# An antibody Fv against high-potential iron-sulfur protein

The binder covers a surface made mostly of loops, with a short helical stretch, on the high-potential iron-sulfur protein of Burkholderiales. Aromatic and aliphatic side chains lie there among glutamines and several basic residues.

Target sequence: MEHSKISRRQLLIAPAALASSSLALAQNGPARVEEDSEQAQALGYRHDTLKVDAKKYPKHQAAQHCANCTFWQGKPNEPWAGCAMFGRKQIANAGWCQVWAKLPA

Starting Fv: VH: QVQLVQSGAEVKKPGASVKVSCKASGYTFNDFLMNWMRQAPGQGLEWMGWILELVGFPTYADKFQGRVTFTLDTSISTAYMELSRLRSDDTAVYYCARFALTPEDLDKAKWGQGTLVTVSS VL: DVVMTQSPLSLPVTLGQPASISCRSSQSVQGYKGLNRLHWYLQKPGQSPQLLIYLASNRAWGVPDRFSGSGSGTDFTLKISRVEAEDVGVYYCMQDFWPQRTFGQGTKLEIK

Here is the predicted structure of the unmutated complex.
Amino acid sequence: MEHSKISRRQLLIAPAALASSSLALAQNGPARVEEDSEQAQALGYRHDTLKVDAKKYPKHQAAQHCANCTFWQGKPNEPWAGCAMFGRKQIANAGWCQVWAKLPA
Amino acid sequence: QVQLVQSGAEVKKPGASVKVSCKASGYTFNDFLMNWMRQAPGQGLEWMGWILELVGFPTYADKFQGRVTFTLDTSISTAYMELSRLRSDDTAVYYCARFALTPEDLDKAKWGQGTLVTVSS
Amino acid sequence: DVVMTQSPLSLPVTLGQPASISCRSSQSVQGYKGLNRLHWYLQKPGQSPQLLIYLASNRAWGVPDRFSGSGSGTDFTLKISRVEAEDVGVYYCMQDFWPQRTFGQGTKLEIK
């Protein structure tokens, strides 16, 4: 799967703005949280828990993700669902934020 | 012992703003949510939003979005709620309440004593 | 927003008799692994609300075992097996599963 590096770098730089393409794919449902939004940055949210900077967030553990958080609103295998912390926006199943809270045993 | 002590009663005119303080003692701000509720005379409880103690990030109830601001002053362990463009139907007792994030700590919720705000022309 | 509907709104009870309060949500408040994010508060006369039951069925610290909570999804019940004079007040259910936390209208329990 080889793509032009210039095209991918421009897509990653400019098309993070073209994460609009992802928003277009979600236009029939709630918008998804953007990792660079003020809310996501305040909460340390990432779509992928494995991308979280553990030095900045010492409580983070790789086993913690949105789908096993007490605030997850989806079914276990839904790729995107709501969360009590992010208002009406959806967060990724494999994501994480610093207010992650485990379900009771 | 954890306590939340709120500022005293206030009387305001329509169009003014009010800022209610909530001073925490017996703990430092941490992984709890400082919630704000209100209760109009003879009415039920209404959630206004929260501020996350750890980072000072607020979430507002839709009804109050654009009129309410939550802030923290961690140096004096105090949360603030400011409600602007007051109307007579904003007359209520305003409560701060500390709720836990984790299920194991949910029974540690604490409420302030309430602050009566009266809005009259 | 999720509407929480309590029934009855006024509950006169004879001392020593049972009482039952219903709370229904317009959408499920049950999340992952069946966790029901539904809580009950008691506001005694002249006091701030106090947590009574959390996560549908857990008694908060110091709450007598004559109080019990049950239900799941959209339908929840608070029961008092034997009402005592100190149980007078307004009972609220509240959900925090959805981003906009919402309370029921309240049920005023009085001794008749």
């Amino acid at each position: 799967m080889e793509h032009s590096k210039i095209s991918r770098r421009q897509l990653l730089i400019a098309p993070a703005a073209l994460a609009s393409s992802s928003l277009a794919l979600a236009q029939n449902g709630p918008a998804r949280v953007e990792e660079d939004s003020e809310q996501a940055q305040a909460l340390g949210y990432r779509h992928d828990t494995l991308k979280v900077d553990a030095k900045k967030y010492p409580k983070h553990q790789a086993a913690q993700h949105c789908a096993n958080c007490t605030f997850w609103q989806g079914k276990p295998n839904e790729p995107w669902a709501g969360c009590a912390m992010f208002g009406r926006k959806q967060i990724a199943n494999a994501g994480w934020c610093q207010v992650w809270a485990k379900l009771p045993a | 012992q954890v306590q939340l002590v709120q500022s005293g009663a206030e009387v305001k005119k329509p169009g003014a703003s009010v800022k209610v303080s909530c001073k925490a003692s017996g703990y430092t701000f941490n992984d709890f949510l400082m919630n704000w509720m209100r209760q109009a005379p003879g009415q039920g409880l209404e959630w206004m939003g929260w501020i996350l103690e750890l980072v000072g990030f607020p979430t507002y109830a839709d009804k109050f979005q654009g009129r309410v601001t939550f802030t923290l002053d961690t140096s004096i362990s105090t949360a603030y709620m400011e409600l602007s463009r007051l109307r007579s139907d904003d007359t209520a007792v305003y409560y701060c309440a500390r709720f836990a994030l984790t299920p194991e700590d949910l029974d540690k919720a604490k409420w302030g004593q309430g602050t009566l705000v009266t809005v009259s022309s | 927003d999720v509407v929480m509907t309590q029934s009855p709104l006024s509950l006169p009870v004879t001392l020593g008799q049972p009482a039952s309060i219903s709370c229904r949500s317009s959408q499920s408040v049950q999340g992952y692994k069946g966790l029901n994010r539904l809580h009950w508060y008691l506001q005694k006369p002249g006091q701030s609300p106090q947590l009574l039951i959390y996560l549908a069925s857990n008694r908060a610290w110091g709450v007598p075992d004559r109080f019990s909570g049950s239900g799941s999804g959209t339908d929840f019940t608070l029961k008092i097996s034997r009402v005592e004079a100190e149980d007078v007040g307004v009972y609220y259910c509240m959900q925090d599963f959805w981003p906009q936390r919402t309370f029921g209208q309240g049920t005023k329990l009085e001794i008749k």

Structures and effects on binding alike come from computation, not measurement, and may be mistaken. Binder residues are marked HC (heavy chain) or LC (light chain) and numbered sequentially along each chain, not by an antibody convention. Each mutant is compared with the parent, meaning the best design up to that point.

## CDR-H2 and the target helix

The first mutant changes HC Leu52 to Ile, where the leucine lies against target Leu43 and Val99. The predicted effect is positive, and this mutant becomes the parent. The isoleucine keeps target Leu43 and trades Val99 for Met85. HC Trp50 also gains target Ala84 and HC Val55 gains target Gln98, while LC Tyr32 and LC Leu35 lose target Asn68 and Leu103, respectively. Branching closer to the backbone may settle CDR-H2 better on this nonpolar patch.

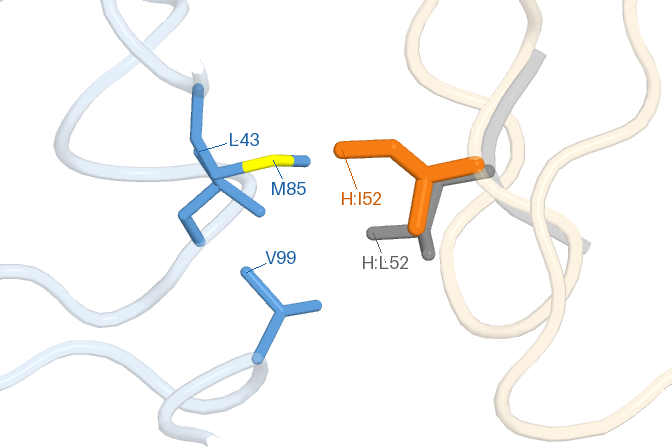
HC Leu52 to Ile, with the old side chain gray, the new one orange, and target Leu43, Met85 and Val99 blue. Each close-up shows one of several predicted models, with close polar atoms joined by dashes; the text goes by what most predictions agree on, which may be fewer bonds.

HC Phe57, whose ring rests on Glu38, Gln39 and Ala42 of the target helix, is changed to Ile. This mutant underperforms in silico and is set aside. The isoleucine exchanges target Glu38 for Leu43, while HC Ile52 loses that leucine and HC Val55 loses target Gln98. Disturbed packing along CDR-H2 may outweigh the contacts that CDR-L1 gains in the same model.

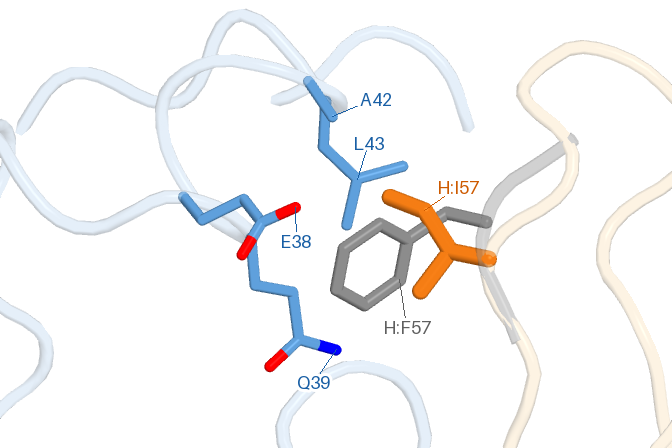
HC Phe57 to Ile, with target Glu38, Gln39, Ala42 and Leu43.

## The CDR3 loops

In CDR-L3, LC Pro99 to Phe replaces a residue that sits against target Ala84 and Gly87. The change is predicted to boost binding greatly and is carried forward. The phenylalanine leaves target Ala84, keeps Gly87 and reaches Arg88. A broad ring plausibly suits this spot because glycine leaves its backbone accessible and arginine can stack against an aromatic face. Removing proline may also relax the loop.

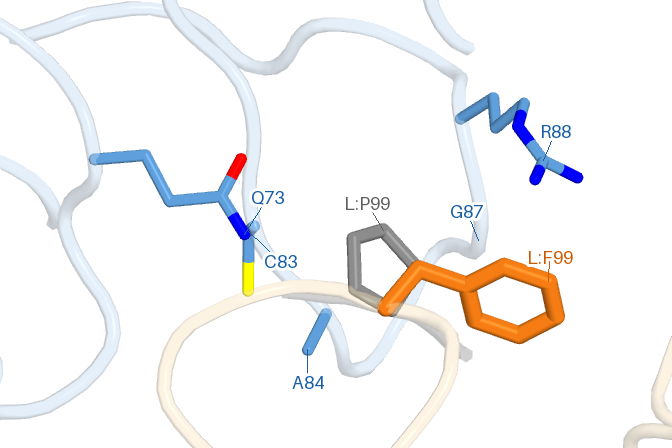
LC Pro99 to Phe, with target Ala84, Gly87 and Arg88.

In CDR-H3, HC Thr102 only grazes target Ala101. Changing it to Ile is predicted to be harmless but no help, so the parent stands. The isoleucine makes the same glancing contact, which suggests that its extra nonpolar surface finds little to cover.

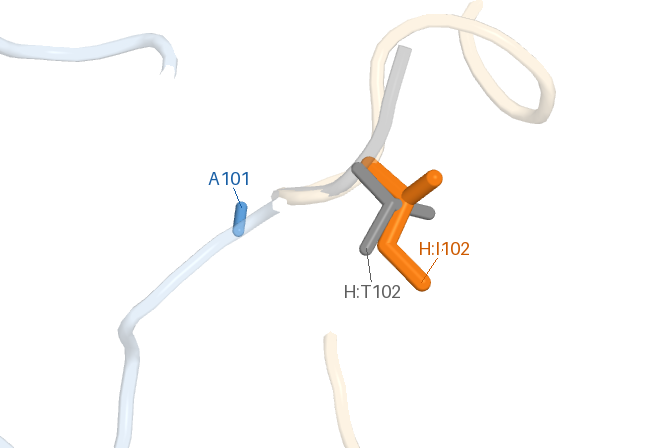
HC Thr102 to Ile, beside target Ala101.

## The CDR1 loops

HC Asp31 to Asn removes the charge from a CDR-H1 residue that forms a salt bridge with target Lys59. The computed effect is neutral, and the change is not kept. The asparagine only brushes the lysine, and HC Ile52 picks up target Met85. The bridge may be worth little, as is common when water competes for both charges.

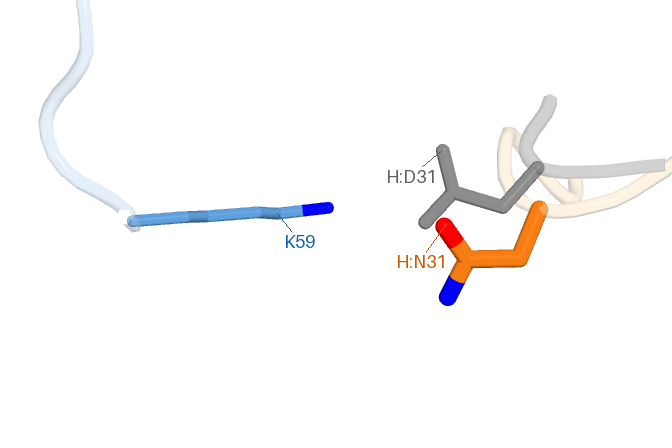
HC Asp31 to Asn, beside target Lys59.

In the current parent, LC Tyr32 of CDR-L1 contacts target Asn68 and Leu103. Its change to Leu outperforms in silico and gives the new parent. The leucine holds those contacts and adds target Trp72 and Pro76. A compact aliphatic side chain probably nestles among these residues more easily than a long, flat phenol.

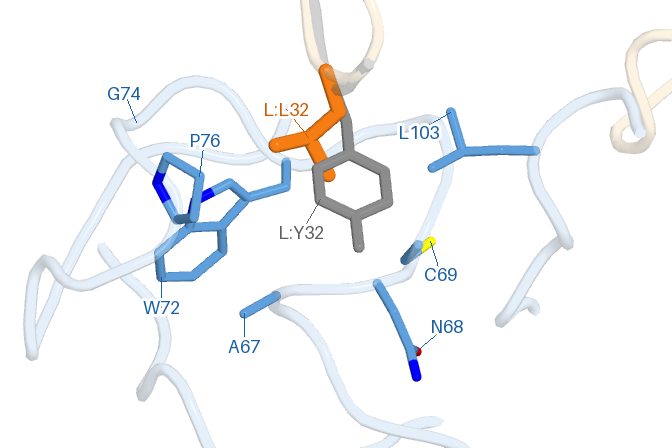
LC Tyr32 to Leu, among target Asn68, Trp72, Pro76 and Leu103.

HC Asp31, still paired with target Lys59, is next changed to Gln. Predicted binding stays about level, and the aspartate remains. Despite its greater reach, the glutamine makes only marginal contact with the lysine, again suggesting that this salt bridge contributes little.

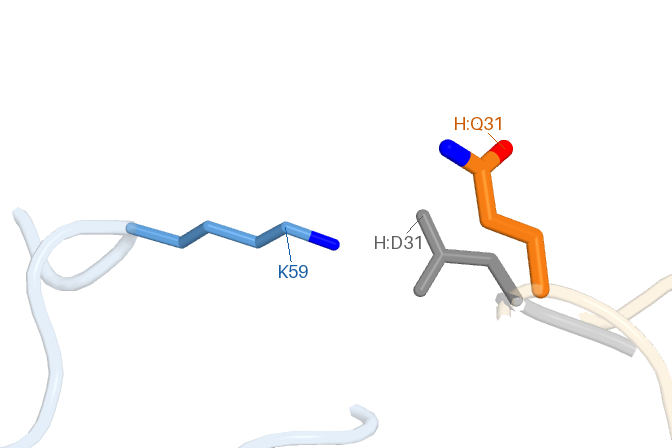
HC Asp31 to Gln, beside target Lys59.

## Around target Gln98

HC Val55 to Tyr enlarges a CDR-H2 residue that leans on target Gln98. The mutant performs much like the parent in silico and is not retained. The tyrosine hydrogen-bonds to target Gln98 and lies against both it and Val99. HC Ile52 also reaches target Val99, but HC Leu54 loses target Gln98, so the gains and the loss may cancel.

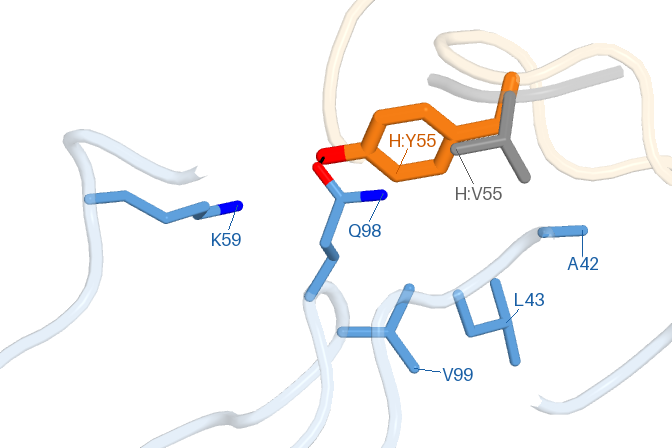
HC Val55 to Tyr, with target Gln98, Val99 and nearby residues.

## The light-chain loops

LC Leu32, seated among target Asn68, Trp72, Pro76 and Leu103, is changed to Phe. This is computed to be unfavorable, and leucine stays. The ring loses target Asn68 while keeping the other contacts. Since both tyrosine and phenylalanine trail leucine, the likely difficulty is the size or shape of the ring rather than tyrosine's hydroxyl.

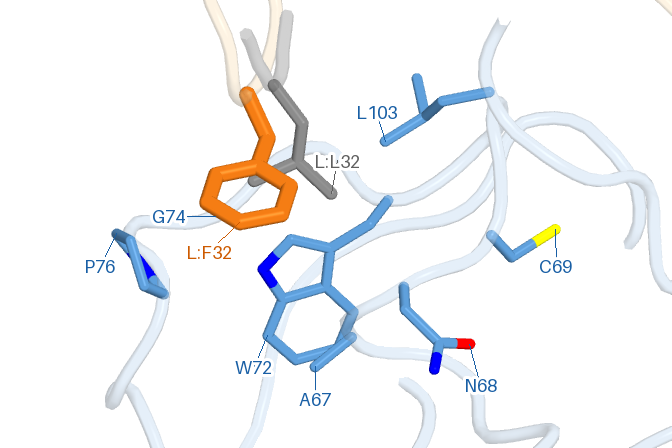
LC Leu32 to Phe, among target Asn68, Trp72, Pro76 and Leu103.

LC Gln100 to Gly removes a CDR-L3 side chain that just skims target Arg88. The predicted effect is negligible, leaving the parent in place. The glycine has no persistent contact with the target, although LC Lys33 gains a hydrogen bond to the backbone of target Pro104. The glutamine side chain appears dispensable.

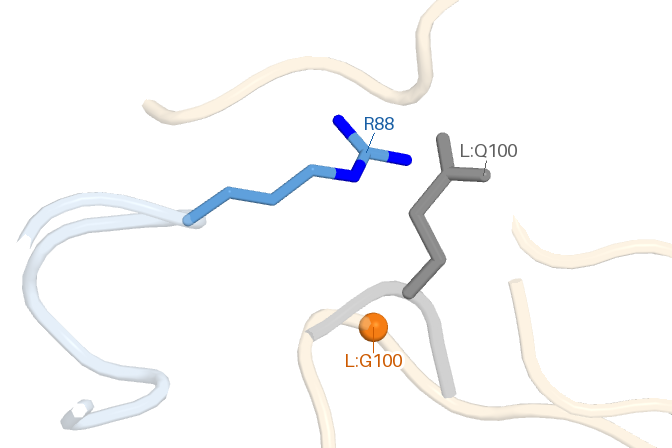
LC Gln100 to Gly, beside target Arg88.

## CDR-H2 from the helix to target Gln98

HC Phe57 to Leu replaces the ring lying on target Glu38, Gln39 and Ala42. The change is computed to be neutral and is not adopted. Leucine meets target Gln39, Ala42 and Leu43, just as isoleucine does, so their own contacts do not explain the different outcomes. Leucine does spare the neighboring CDR-H2 contacts, which may matter, though the two mutants have different parents.

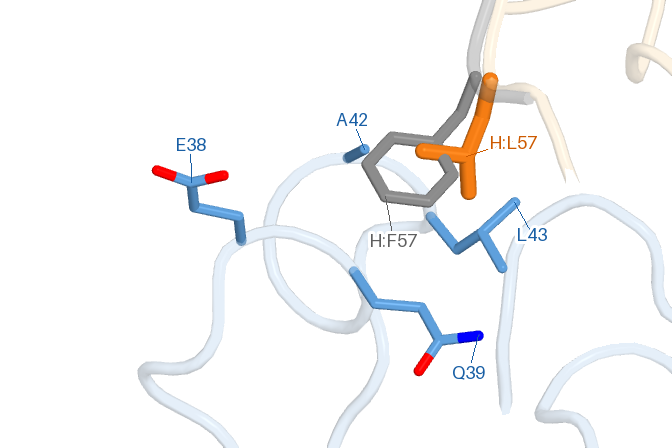
HC Phe57 to Leu, with target Glu38, Gln39, Ala42 and Leu43.

HC Phe57 to Asp puts a short acidic side chain where the ring meets the same helix residues. This is predicted to be harmless, with no gain to displace the parent. The aspartate makes only faint contact with target Gln39 and Ala42. The ring's packing therefore seems to add little, and isoleucine's penalty more likely reflects its branched shape than the missing ring.

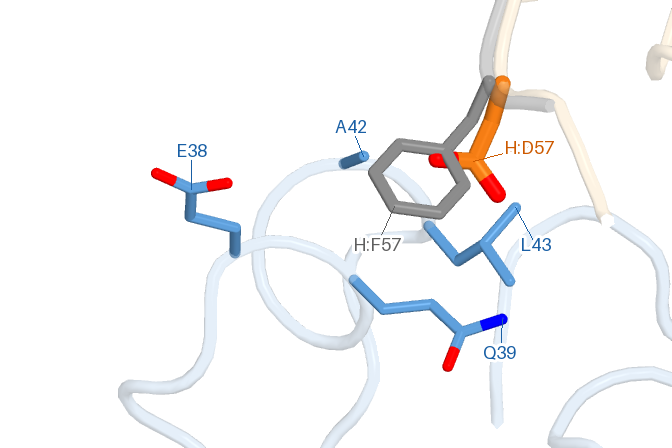
HC Phe57 to Asp, with target Glu38, Gln39, Ala42 and Leu43.

HC Leu54, which rests against target Gln98, is changed to Gln. Computed binding hardly moves, and the parent is kept. The new side chain leaves target Gln98 and lightly touches Lys59, while HC Ile52 gains target Val99. The leucine's contact is apparently minor or easily compensated.

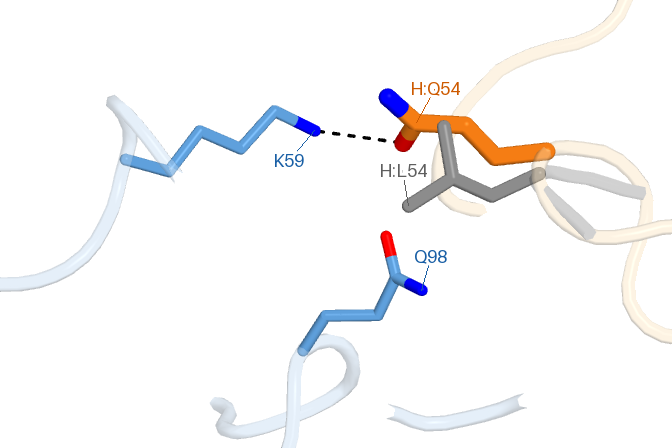
HC Leu54 to Gln, with target Lys59 and Gln98.

HC Leu54 to Lys brings a positive charge to that same contact with target Gln98. The mutant matches the parent in silico and does not replace it. The lysine lies along target Gln98 and hydrogen-bonds to its backbone, but the bridge between HC Asp31 and target Lys59 is lost. As that bridge seems minor, the new bond probably adds little either.

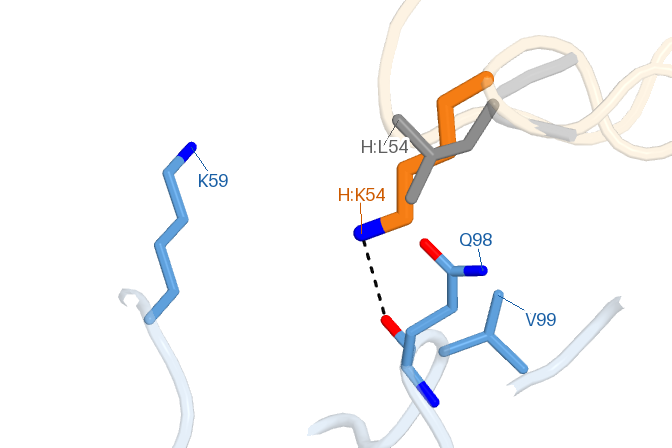
HC Leu54 to Lys, with target Lys59, Gln98 and Val99.

HC Val55 to Ile adds a carbon to another side chain touching target Gln98. The change is predicted to be neither helpful nor harmful, and valine stays. The isoleucine shifts to target Ala42 and Leu43, HC Ile52 gains target Val99, and HC Leu54 loses target Gln98. The loop seems to redistribute its contacts without improving its fit.

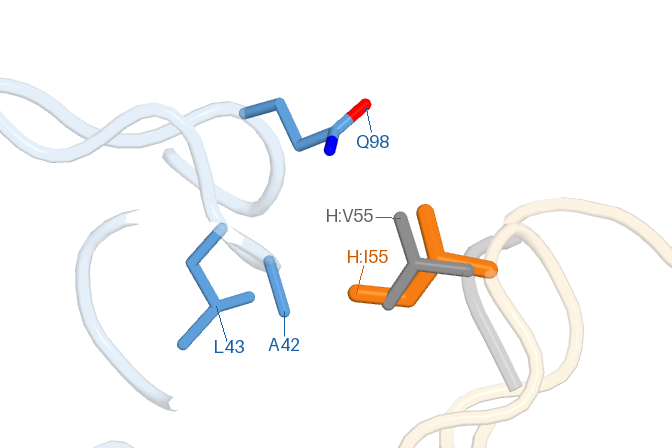
HC Val55 to Ile, with target Ala42, Leu43 and Gln98.

## The whole interface

The best design of the series combines HC Leu52 to Ile, LC Pro99 to Phe and LC Tyr32 to Leu. It outperforms the starting Fv in silico by a wide margin, and its interface is modelled with confidence.

Final Fv: VH: QVQLVQSGAEVKKPGASVKVSCKASGYTFNDFLMNWMRQAPGQGLEWMGWIIELVGFPTYADKFQGRVTFTLDTSISTAYMELSRLRSDDTAVYYCARFALTPEDLDKAKWGQGTLVTVSS VL: DVVMTQSPLSLPVTLGQPASISCRSSQSVQGLKGLNRLHWYLQKPGQSPQLLIYLASNRAWGVPDRFSGSGSGTDFTLKISRVEAEDVGVYYCMQDFWFQRTFGQGTKLEIK

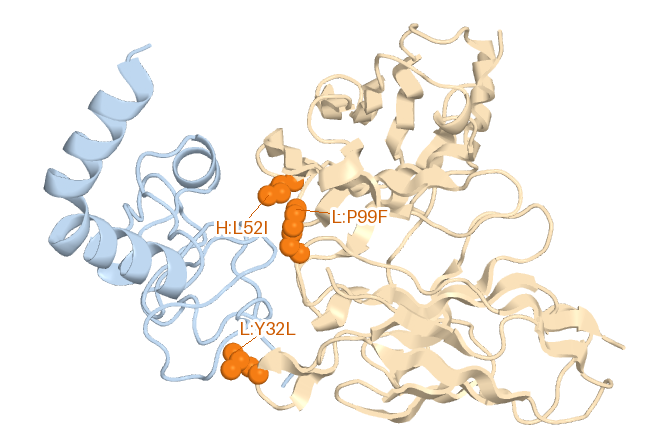
The final complex, with the target pale blue, the binder pale orange and side chains that differ from the start as orange spheres.

On this target, the predictions favor nonpolar side chains matched in shape to their sites. They prefer phenylalanine at LC 99 against target Gly87 and Arg88, which gives the largest gain. They also prefer leucine at LC 32 among target Asn68, Trp72, Pro76 and Leu103, and isoleucine at HC 52 against target Leu43.

Other modelled contacts are never varied, so their worth is untested. HC Trp50 covers target Ala84 and Met85, HC Leu101 meets target Phe71 and Val99, and LC Phe97 and LC Trp98 lie against target Gln73. LC Arg37 hydrogen-bonds to target Thr70. Among the acidic residues, HC Glu104 pairs with target Lys102, and HC Asp62 and LC Asp1 pair with target Arg88.

The predictions argue against tyrosine or phenylalanine at LC 32 and isoleucine at HC 57. They tolerate the changes tried at HC 31, 54, 55 and 102 and at LC 100, but reward none of them, even those that add a hydrogen bond. What they favor is keeping the close nonpolar fit at LC 99, LC 32 and HC 52.